The binding site on the HMA domain-containing protein from the Terrabacteria group poses a mixed chemical problem. Strands rich in flexible, positively charged lysines lie beside an uncharged helical segment and a loop bearing a glutamate, so a binder faces charged, polar and nonpolar groups on one surface.

Target sequence: MSKIVMKLDELSCPSCMAKIEGALNTTNGVEMAKVLFNASKVKAEFDDNQVTATDLVSKVEGLGYVVQKSKVTEI

Starting minibinder, 80 residues: SYSEAEWRRAVKEFFKLIDKVEDVYDEQGGSLSEEEAREFAERFIRRFGRDLVREIVETEKDEIEEEAEELLIVFEEMLQ

Predicted structure:
């Protein structure tokens, strides 16, 4: 199991939260995902055997958001 | 009291400070010293005022990760 925290460009709309959380929480291998709106961060816990950190970053970017940086930690 | 615009500006600057502290944590491989955290907190409180900063800390503390926990502790101590 690992945790990723992605720092995004400033989020301006609340609907961004639901879109990002929905996309990540329906991804196989993601145990939880949450958008921290005021921090402009996305965090998720995932099973490294089913999905990669790169896959999760790509999914967020595919929705149209800029991921400035990310940090992955084993848990 | 403060306006919604003042609140939003201060919250943005608060999380910019949090981001800076997290970057320092990553560079040092560990927590800020209490002295460093106090310097950052003091400067922020001087800029925005105690009442506004207290409200921000109380409202946003659940979004602060362990990398910036020392800064949060120092804010809470200074704003008692």
């Amino acid at each position: 199991m690992s945790k990723i925290v992605m720092k995004l460009d400033e989020l301006s709309c609340p609907s961004c939260m639901a879109k990002i959380e929905g996309a990540l929480n329906t991804t196989n291998g993601v145990e939880m995902a949450k958008v921290l709106f005021n921090a402009s961060k996305v965090k998720a816990e995932f099973d490294d055997n089913q999905v990669t950190a790169t896959d999760l970053v790509s999914k967020v970017e595919g929705l149209g958001y800029v991921v400035q940086k990310s940090k992955v930690t084993e848990i | 009291s403060y306006s919604e615009a003042e609140w939003r500006r201060a919250v943005k600057e608060f999380f910019k400070l949090i981001d800076k502290v997290e970057d320092v944590y990553d560079e040092q491989g560990g927590s800020l010293s209490e002295e460093e955290a106090r310097e950052f907190a003091e400067r922020f409180i001087r800029r925005f005022g105690r009442d506004l900063v207290r409200e921000i800390v109380e409202t946003e503390k659940d979004e602060i990760e362990e990398e910036a926990e020392e800064l949060l502790i120092v804010f809470e101590e200074m704003l008692q």

All structures and binding outcomes described here are computed predictions, and none has been measured. Each mutant is made from the running best, initially the starting design, and compared with it. Residues belong to the binder unless assigned to the target.

## Mutant 1: V21A/E27A/E63Q

Here V21A/E27A/E63Q is examined, and predicted binding is essentially unaffected. Positions 21 and 27 in helix 1 make no lasting target contact before or after mutation. In helix 3, Q63 keeps the glutamate's packing against target L36 and adds a hydrogen bond to the backbone of target A39. The starting design remains the running best.

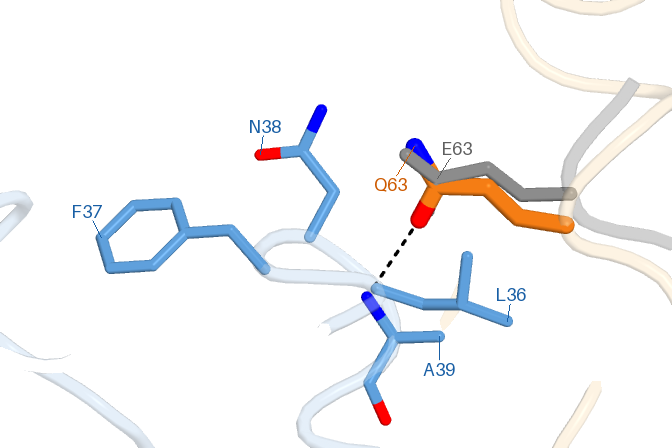
E63Q is shown with target L36, F37, N38 and A39, with the old side chain gray, the new one orange and target residues blue. Only one of the repeated predictions is pictured each time, with dashes for its possible hydrogen bonds; the discussion ignores those that don't recur across predictions.

## Mutant 2: E60Q

Under E60Q, interaction with the target is predicted to be favoured. Both side chains at this helix 3 position hydrogen-bond to target N38, but nearby E63 now gains a hydrogen bond to the backbone of target A39. Removing a neighbouring negative charge may help E63 settle there. E60Q is carried forward.

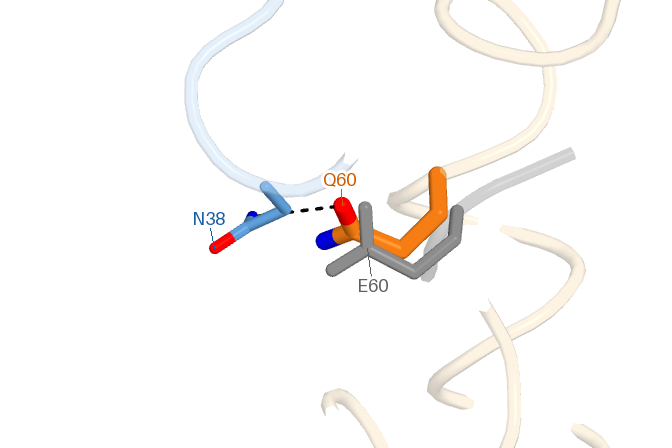
E60Q is shown with target N38.

## Mutant 3: F15L

All told, the F15L mutant is predicted to bind far more weakly. F15 in helix 1 rests against target N38 and A39, and with leucine no reliable complex is obtained. The smaller, branched side chain probably cannot replace the broad face of the ring.

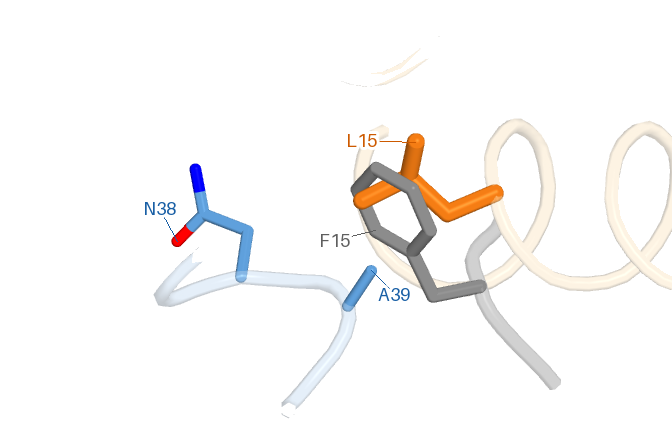
F15L is shown with target N38 and A39.

## Mutant 4: D62T/E63L/E65V

With D62T/E63L/E65V applied, computed binding is greatly reduced. In the running best, E63 lies against target L36 and N38 and hydrogen-bonds to the target backbone at N38 and A39. Loop residue E65 only grazes the target, and D62 in helix 3 has no stable contact. The mutant cannot be placed with confidence. Leucine's inability to form side-chain hydrogen bonds is a plausible cause, but the mutations are not separated.

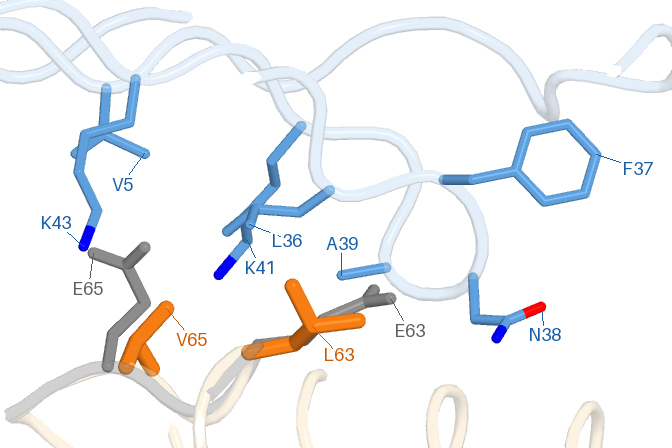
E63L/E65V is overlaid on the earlier design's pose, with target V5, L36, F37, N38, A39, K41 and K43.

## Mutant 5: E63R

The binder with E63R is predicted to underperform the running best by a wide margin. No dependable binding mode emerges. Glutamate can accept hydrogen bonds from backbone NH groups, whereas arginine is a longer, positively charged donor, which probably suits neither the target backbone at N38 and A39 nor the lysine-rich surface.

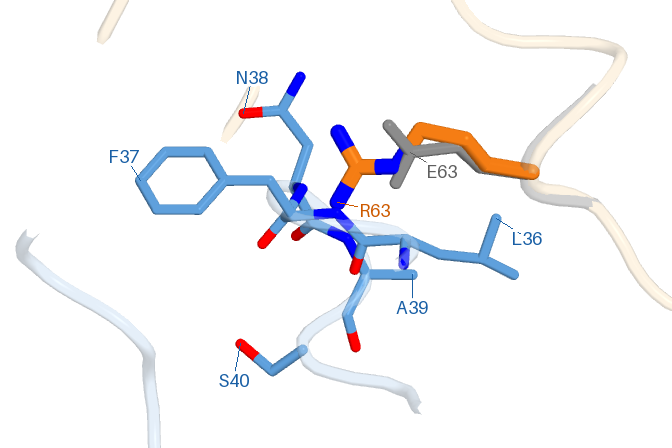
E63R is overlaid on the earlier design's pose, with target L36, F37, N38, A39 and S40.

## Mutant 6: Q28N

Here Q28N is examined, and predicted binding is enhanced. Neither amide at this helix 1 position holds a contact with the target. Elsewhere, E65 gains packing against target L36, but the contacts do not explain how the shorter side chain helps. Q28N is carried forward alongside E60Q.

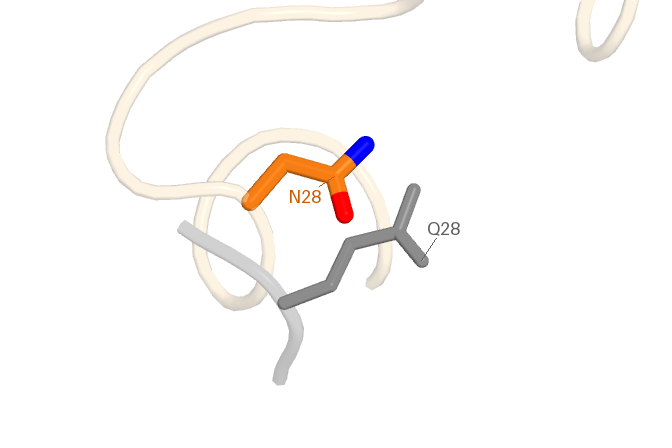
Q28N is shown, with no target residue close enough to be drawn.

## Mutant 7: E63Q/E65D/E66D

Under E63Q/E65D/E66D, the modelled interaction is strongly disfavoured. Q63 retains the backbone hydrogen bonds and the contact with target L36 but loses packing against target N38. Shortening E65 removes its own contact with target L36 and shifts its salt bridges from target K3 and K43 to K41 and K43. Loop position 66 has no persistent contact in either form. Lost packing may contribute, although no single mutation can be blamed.

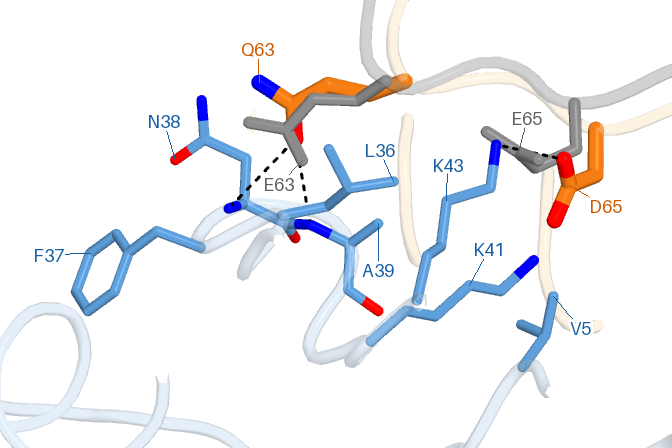
E63Q/E65D is shown with target V5, L36, F37, N38, A39, K41 and K43.

## Mutant 8: E63Q

All told, E63Q alone is predicted to weaken binding. The hydrogen bonds to the target backbone persist, but position 63 loses its packing against target N38, and E65 loses its packing against target L36. The carboxylate may seat this region better than an amide does. Mutant 1 shows no net cost, perhaps because the starting design's E63 lacks these backbone bonds, or because the accompanying mutations compensate.

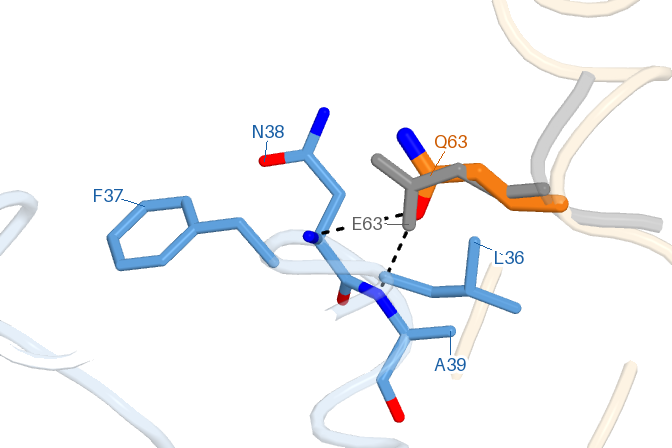
E63Q is shown with target L36, F37, N38 and A39.

## Mutant 9: F15L

With F15L applied to the running best, which now includes Q28N, predicted binding is again greatly reduced. Removing the ring that lies against target N38 and A39 once more leaves no credible complex, suggesting that hydrophobicity alone is insufficient here.

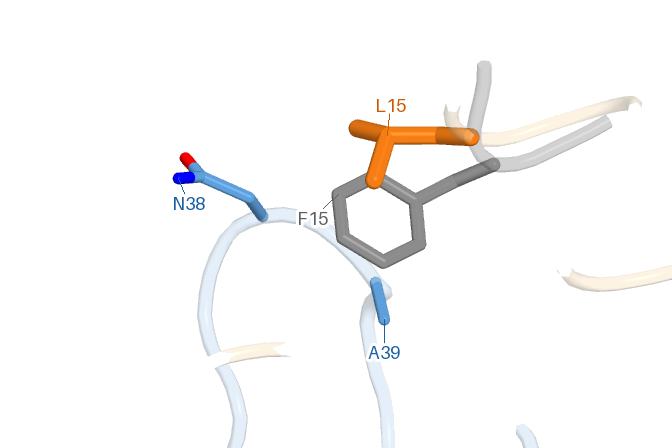
F15L is shown with target N38 and A39.

## Mutant 10: K12R

The binder with K12R roughly matches the running best in predicted binding. K12 in helix 1 forms a salt bridge with target E10, which arginine preserves while adding packing against the same residue. Either positive side chain appears adequate, and the running best is unchanged.

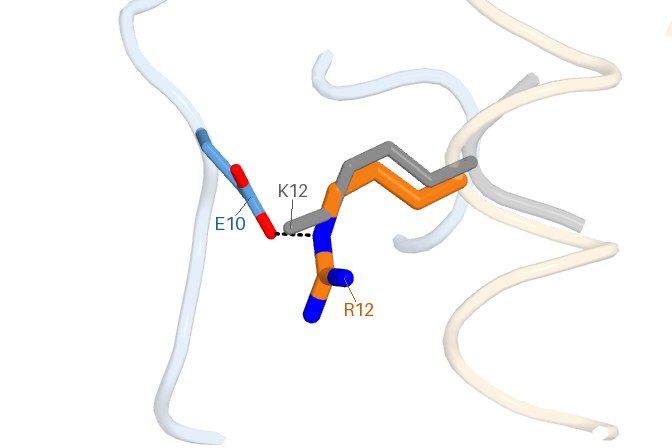
K12R is shown with target E10.

## Mutant 11: K12R/I18V/E67W

Here K12R/I18V/E67W is examined, and computed binding is enhanced. R12 lies against target E10 without the lysine's salt bridge, and position 18 in helix 1 still makes no lasting contact. In the loop, W67 gives up the glutamate's salt bridge to target K71 and only brushes target K41.

The surrounding contacts rearrange. E22 gains a salt bridge to target K71, and E63 gains a hydrogen bond to the backbone of target F37. E65 moves its packing from target L36 to V5 and loses its salt bridges to target K3 and K43. This rearrangement may underlie the improvement, which cannot be assigned to one mutation. All three are carried forward.

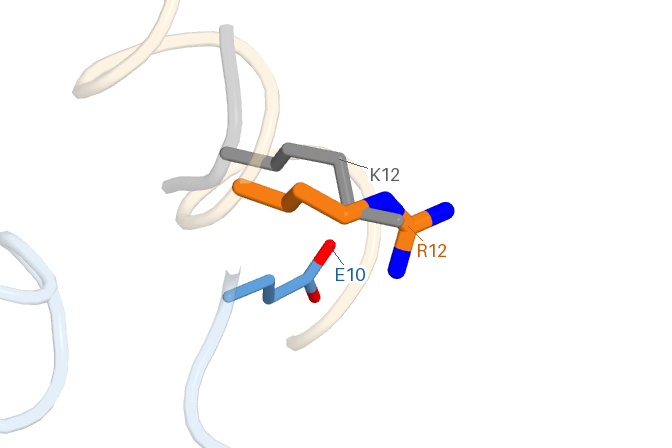
K12R is shown with target E10.

## Mutant 12: E22N/D26T/E63Q

Under E22N/D26T/E63Q, interaction is expected to be strongly disfavoured. In helix 1 of the running best, E22 pairs with target K41 and K71, and D26 with target K71. The mutant neutralises these acids along with the backbone-binding E63, and its position on the target becomes uncertain. Reduced charge complementarity is a likely contributor.

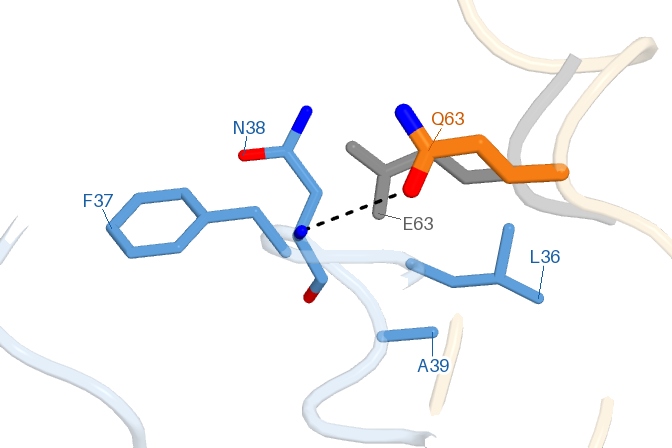
E63Q is shown with target L36, F37, N38 and A39.

## Mutant 13: D19T

All told, the D19T mutant is predicted to bind far more weakly. D19 in helix 1 forms a salt bridge with target K7, which threonine scarcely reaches. A hydroxyl group appears to be a poor substitute for the negative charge.

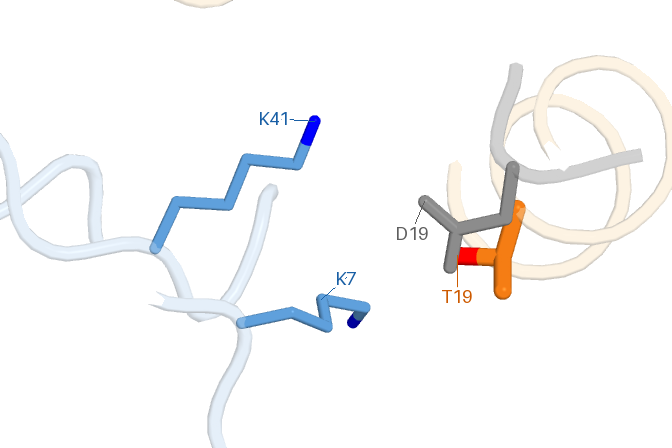
D19T is shown with target K7 and K41.

## Mutant 14: E22I

With E22I applied, modelled binding is reduced. The salt bridges to target K41 and K71 give way to a marginal contact with K41, and E63 loses its bond to the backbone of target F37. New contacts may partly compensate: D19 pairs with target K41, and W67 settles against target V5 and K71.

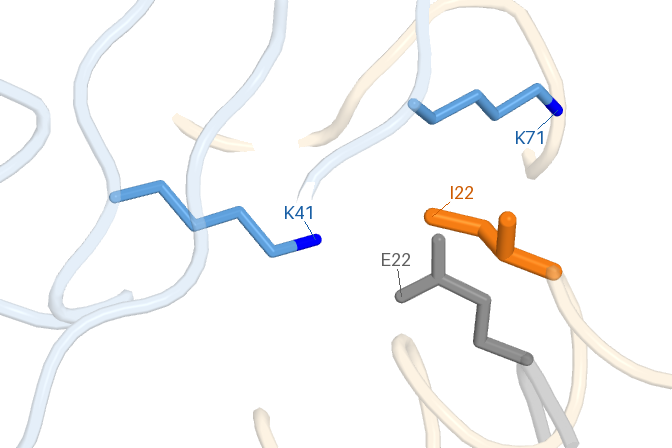
E22I is shown with target K41 and K71.

## Mutant 15: F15T/E22Q/D26T

The binder with F15T/E22Q/D26T falls far short of the running best in predicted binding. It lacks both the ring that meets target N38 and A39 and the helix 1 acids that pair with target K41 and K71, and it yields no trustworthy bound structure. Either loss could contribute.

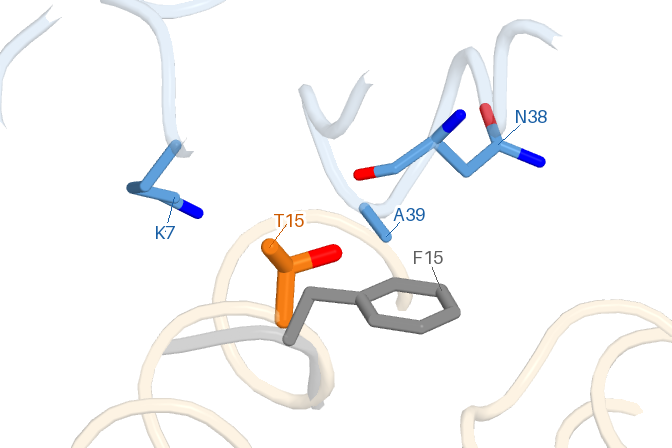
F15T is overlaid on the earlier design's pose, with target K7, N38 and A39.

## Mutant 16: Q60L

Here Q60L is examined, and predicted binding is about the same. Leucine replaces the hydrogen bond to target N38 with packing, while E63 picks up a hydrogen bond to that residue. Together with E60Q, this suggests that being uncharged matters more at position 60 than hydrogen bonding. The running best keeps Q60.

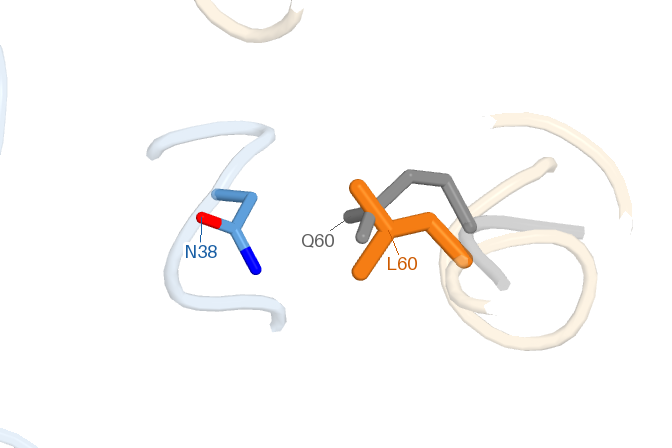
Q60L is shown with target N38.

## Mutant 17: F15M/D19Q/E63N

Under F15M/D19Q/E63N, the computed interaction is strongly disfavoured. The mutations remove the ring beside target N38 and A39, the charge facing target K7, and the carboxylate that reaches the target backbone from F37 to A39. No binding geometry is reliably predicted, and the individual effects remain unresolved.

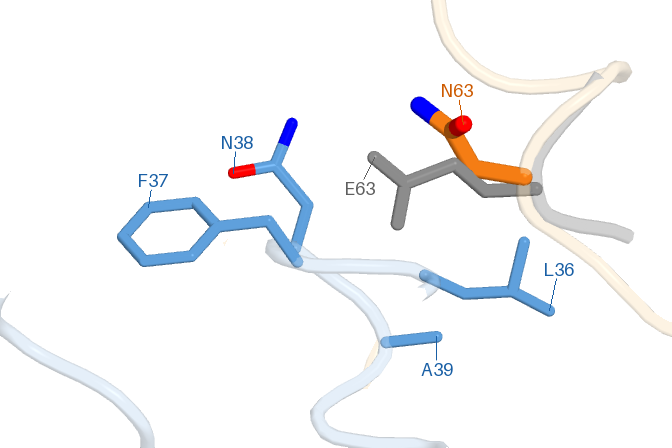
E63N is overlaid on the earlier design's pose, with target L36, F37, N38 and A39.

## Mutant 18: V11L/D19N/Q60S

All told, the V11L/D19N/Q60S mutant is expected to bind far more weakly. In the running best, V11 in helix 1 sits against target N38, Q60 hydrogen-bonds to it, and D19 pairs with target K7. The mutant has no well-defined placement. Loss of the D19 charge would be consistent with D19T, but the bulkier L11 and shorter S60 may also matter.

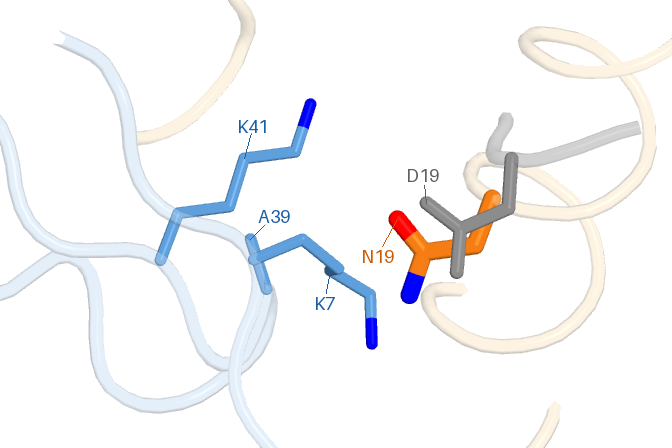
D19N is shown with target K7, A39 and K41.

## Mutant 19: E22N

With E22N applied, predicted binding is greatly reduced. The shorter, neutral asparagine loses the salt bridges to target K41 and K71 and only skims K41. R12 also loses its packing against target E10, and E65 its salt bridge to target K41. The penalty may exceed that of E22I because no compensating contacts appear.

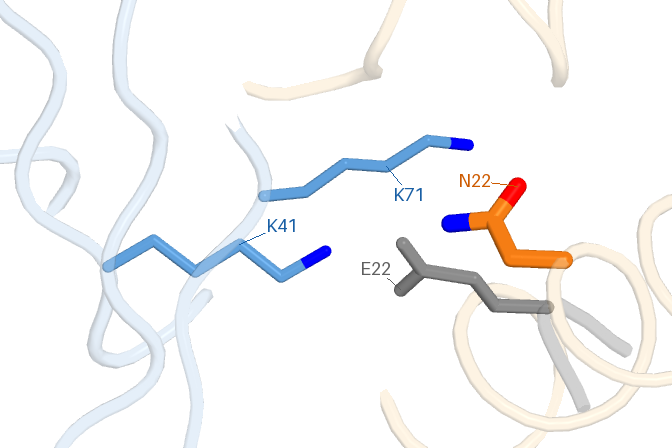
E22N is shown with target K41 and K71.

## Overall best and preferences of the site

The best design is mutant 11, which carries K12R/I18V/Q28N/E60Q/E67W relative to the start. It is predicted to bind far better than the starting design, and its interface is modelled with confidence.

Final sequence: SYSEAEWRRAVREFFKLVDKVEDVYDENGGSLSEEEAREFAERFIRRFGRDLVREIVETQKDEIEEWAEELLIVFEEMLQ

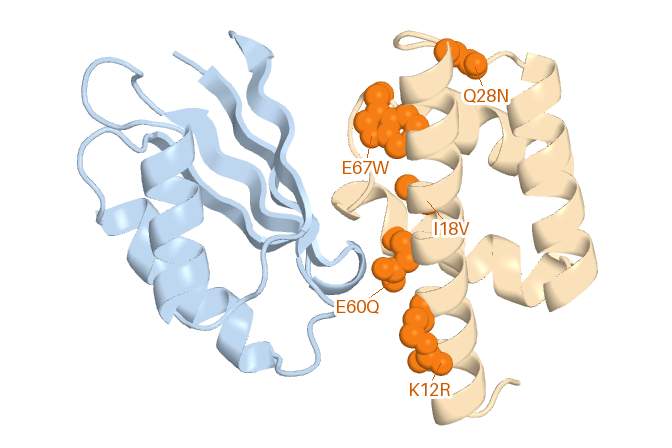
The whole final complex is shown with the target pale blue, the binder pale orange and the side chains that differ from the start as orange spheres.

The predictions favour an acidic face on helix 1 opposite the target's lysines: D19 for target K7, E22 for target K41 and K71, D23 for target K69, and D26 for target K71. Single mutations support the acids at 19 and 22, whereas D26 is changed only in combination and D23 is untested.

At the target's helical segment, they favour an aromatic F15 against target N38 and A39, and a glutamate at 63 that lies against target L36 and N38 and hydrogen-bonds to the target backbone from F37 to A39. V11 and an uncharged residue at 60, either glutamine or leucine, complete the surroundings of target N38. Lysine or arginine serves at 12, opposite target E10. Positions without direct contacts can also matter, as Q28N indicates.

The changes to avoid, by these predictions, are leucine in place of F15, neutral replacements for D19 or E22, and reversal of the charge at 63. Once E63 engages the target backbone, even the similarly sized glutamine is disfavoured there.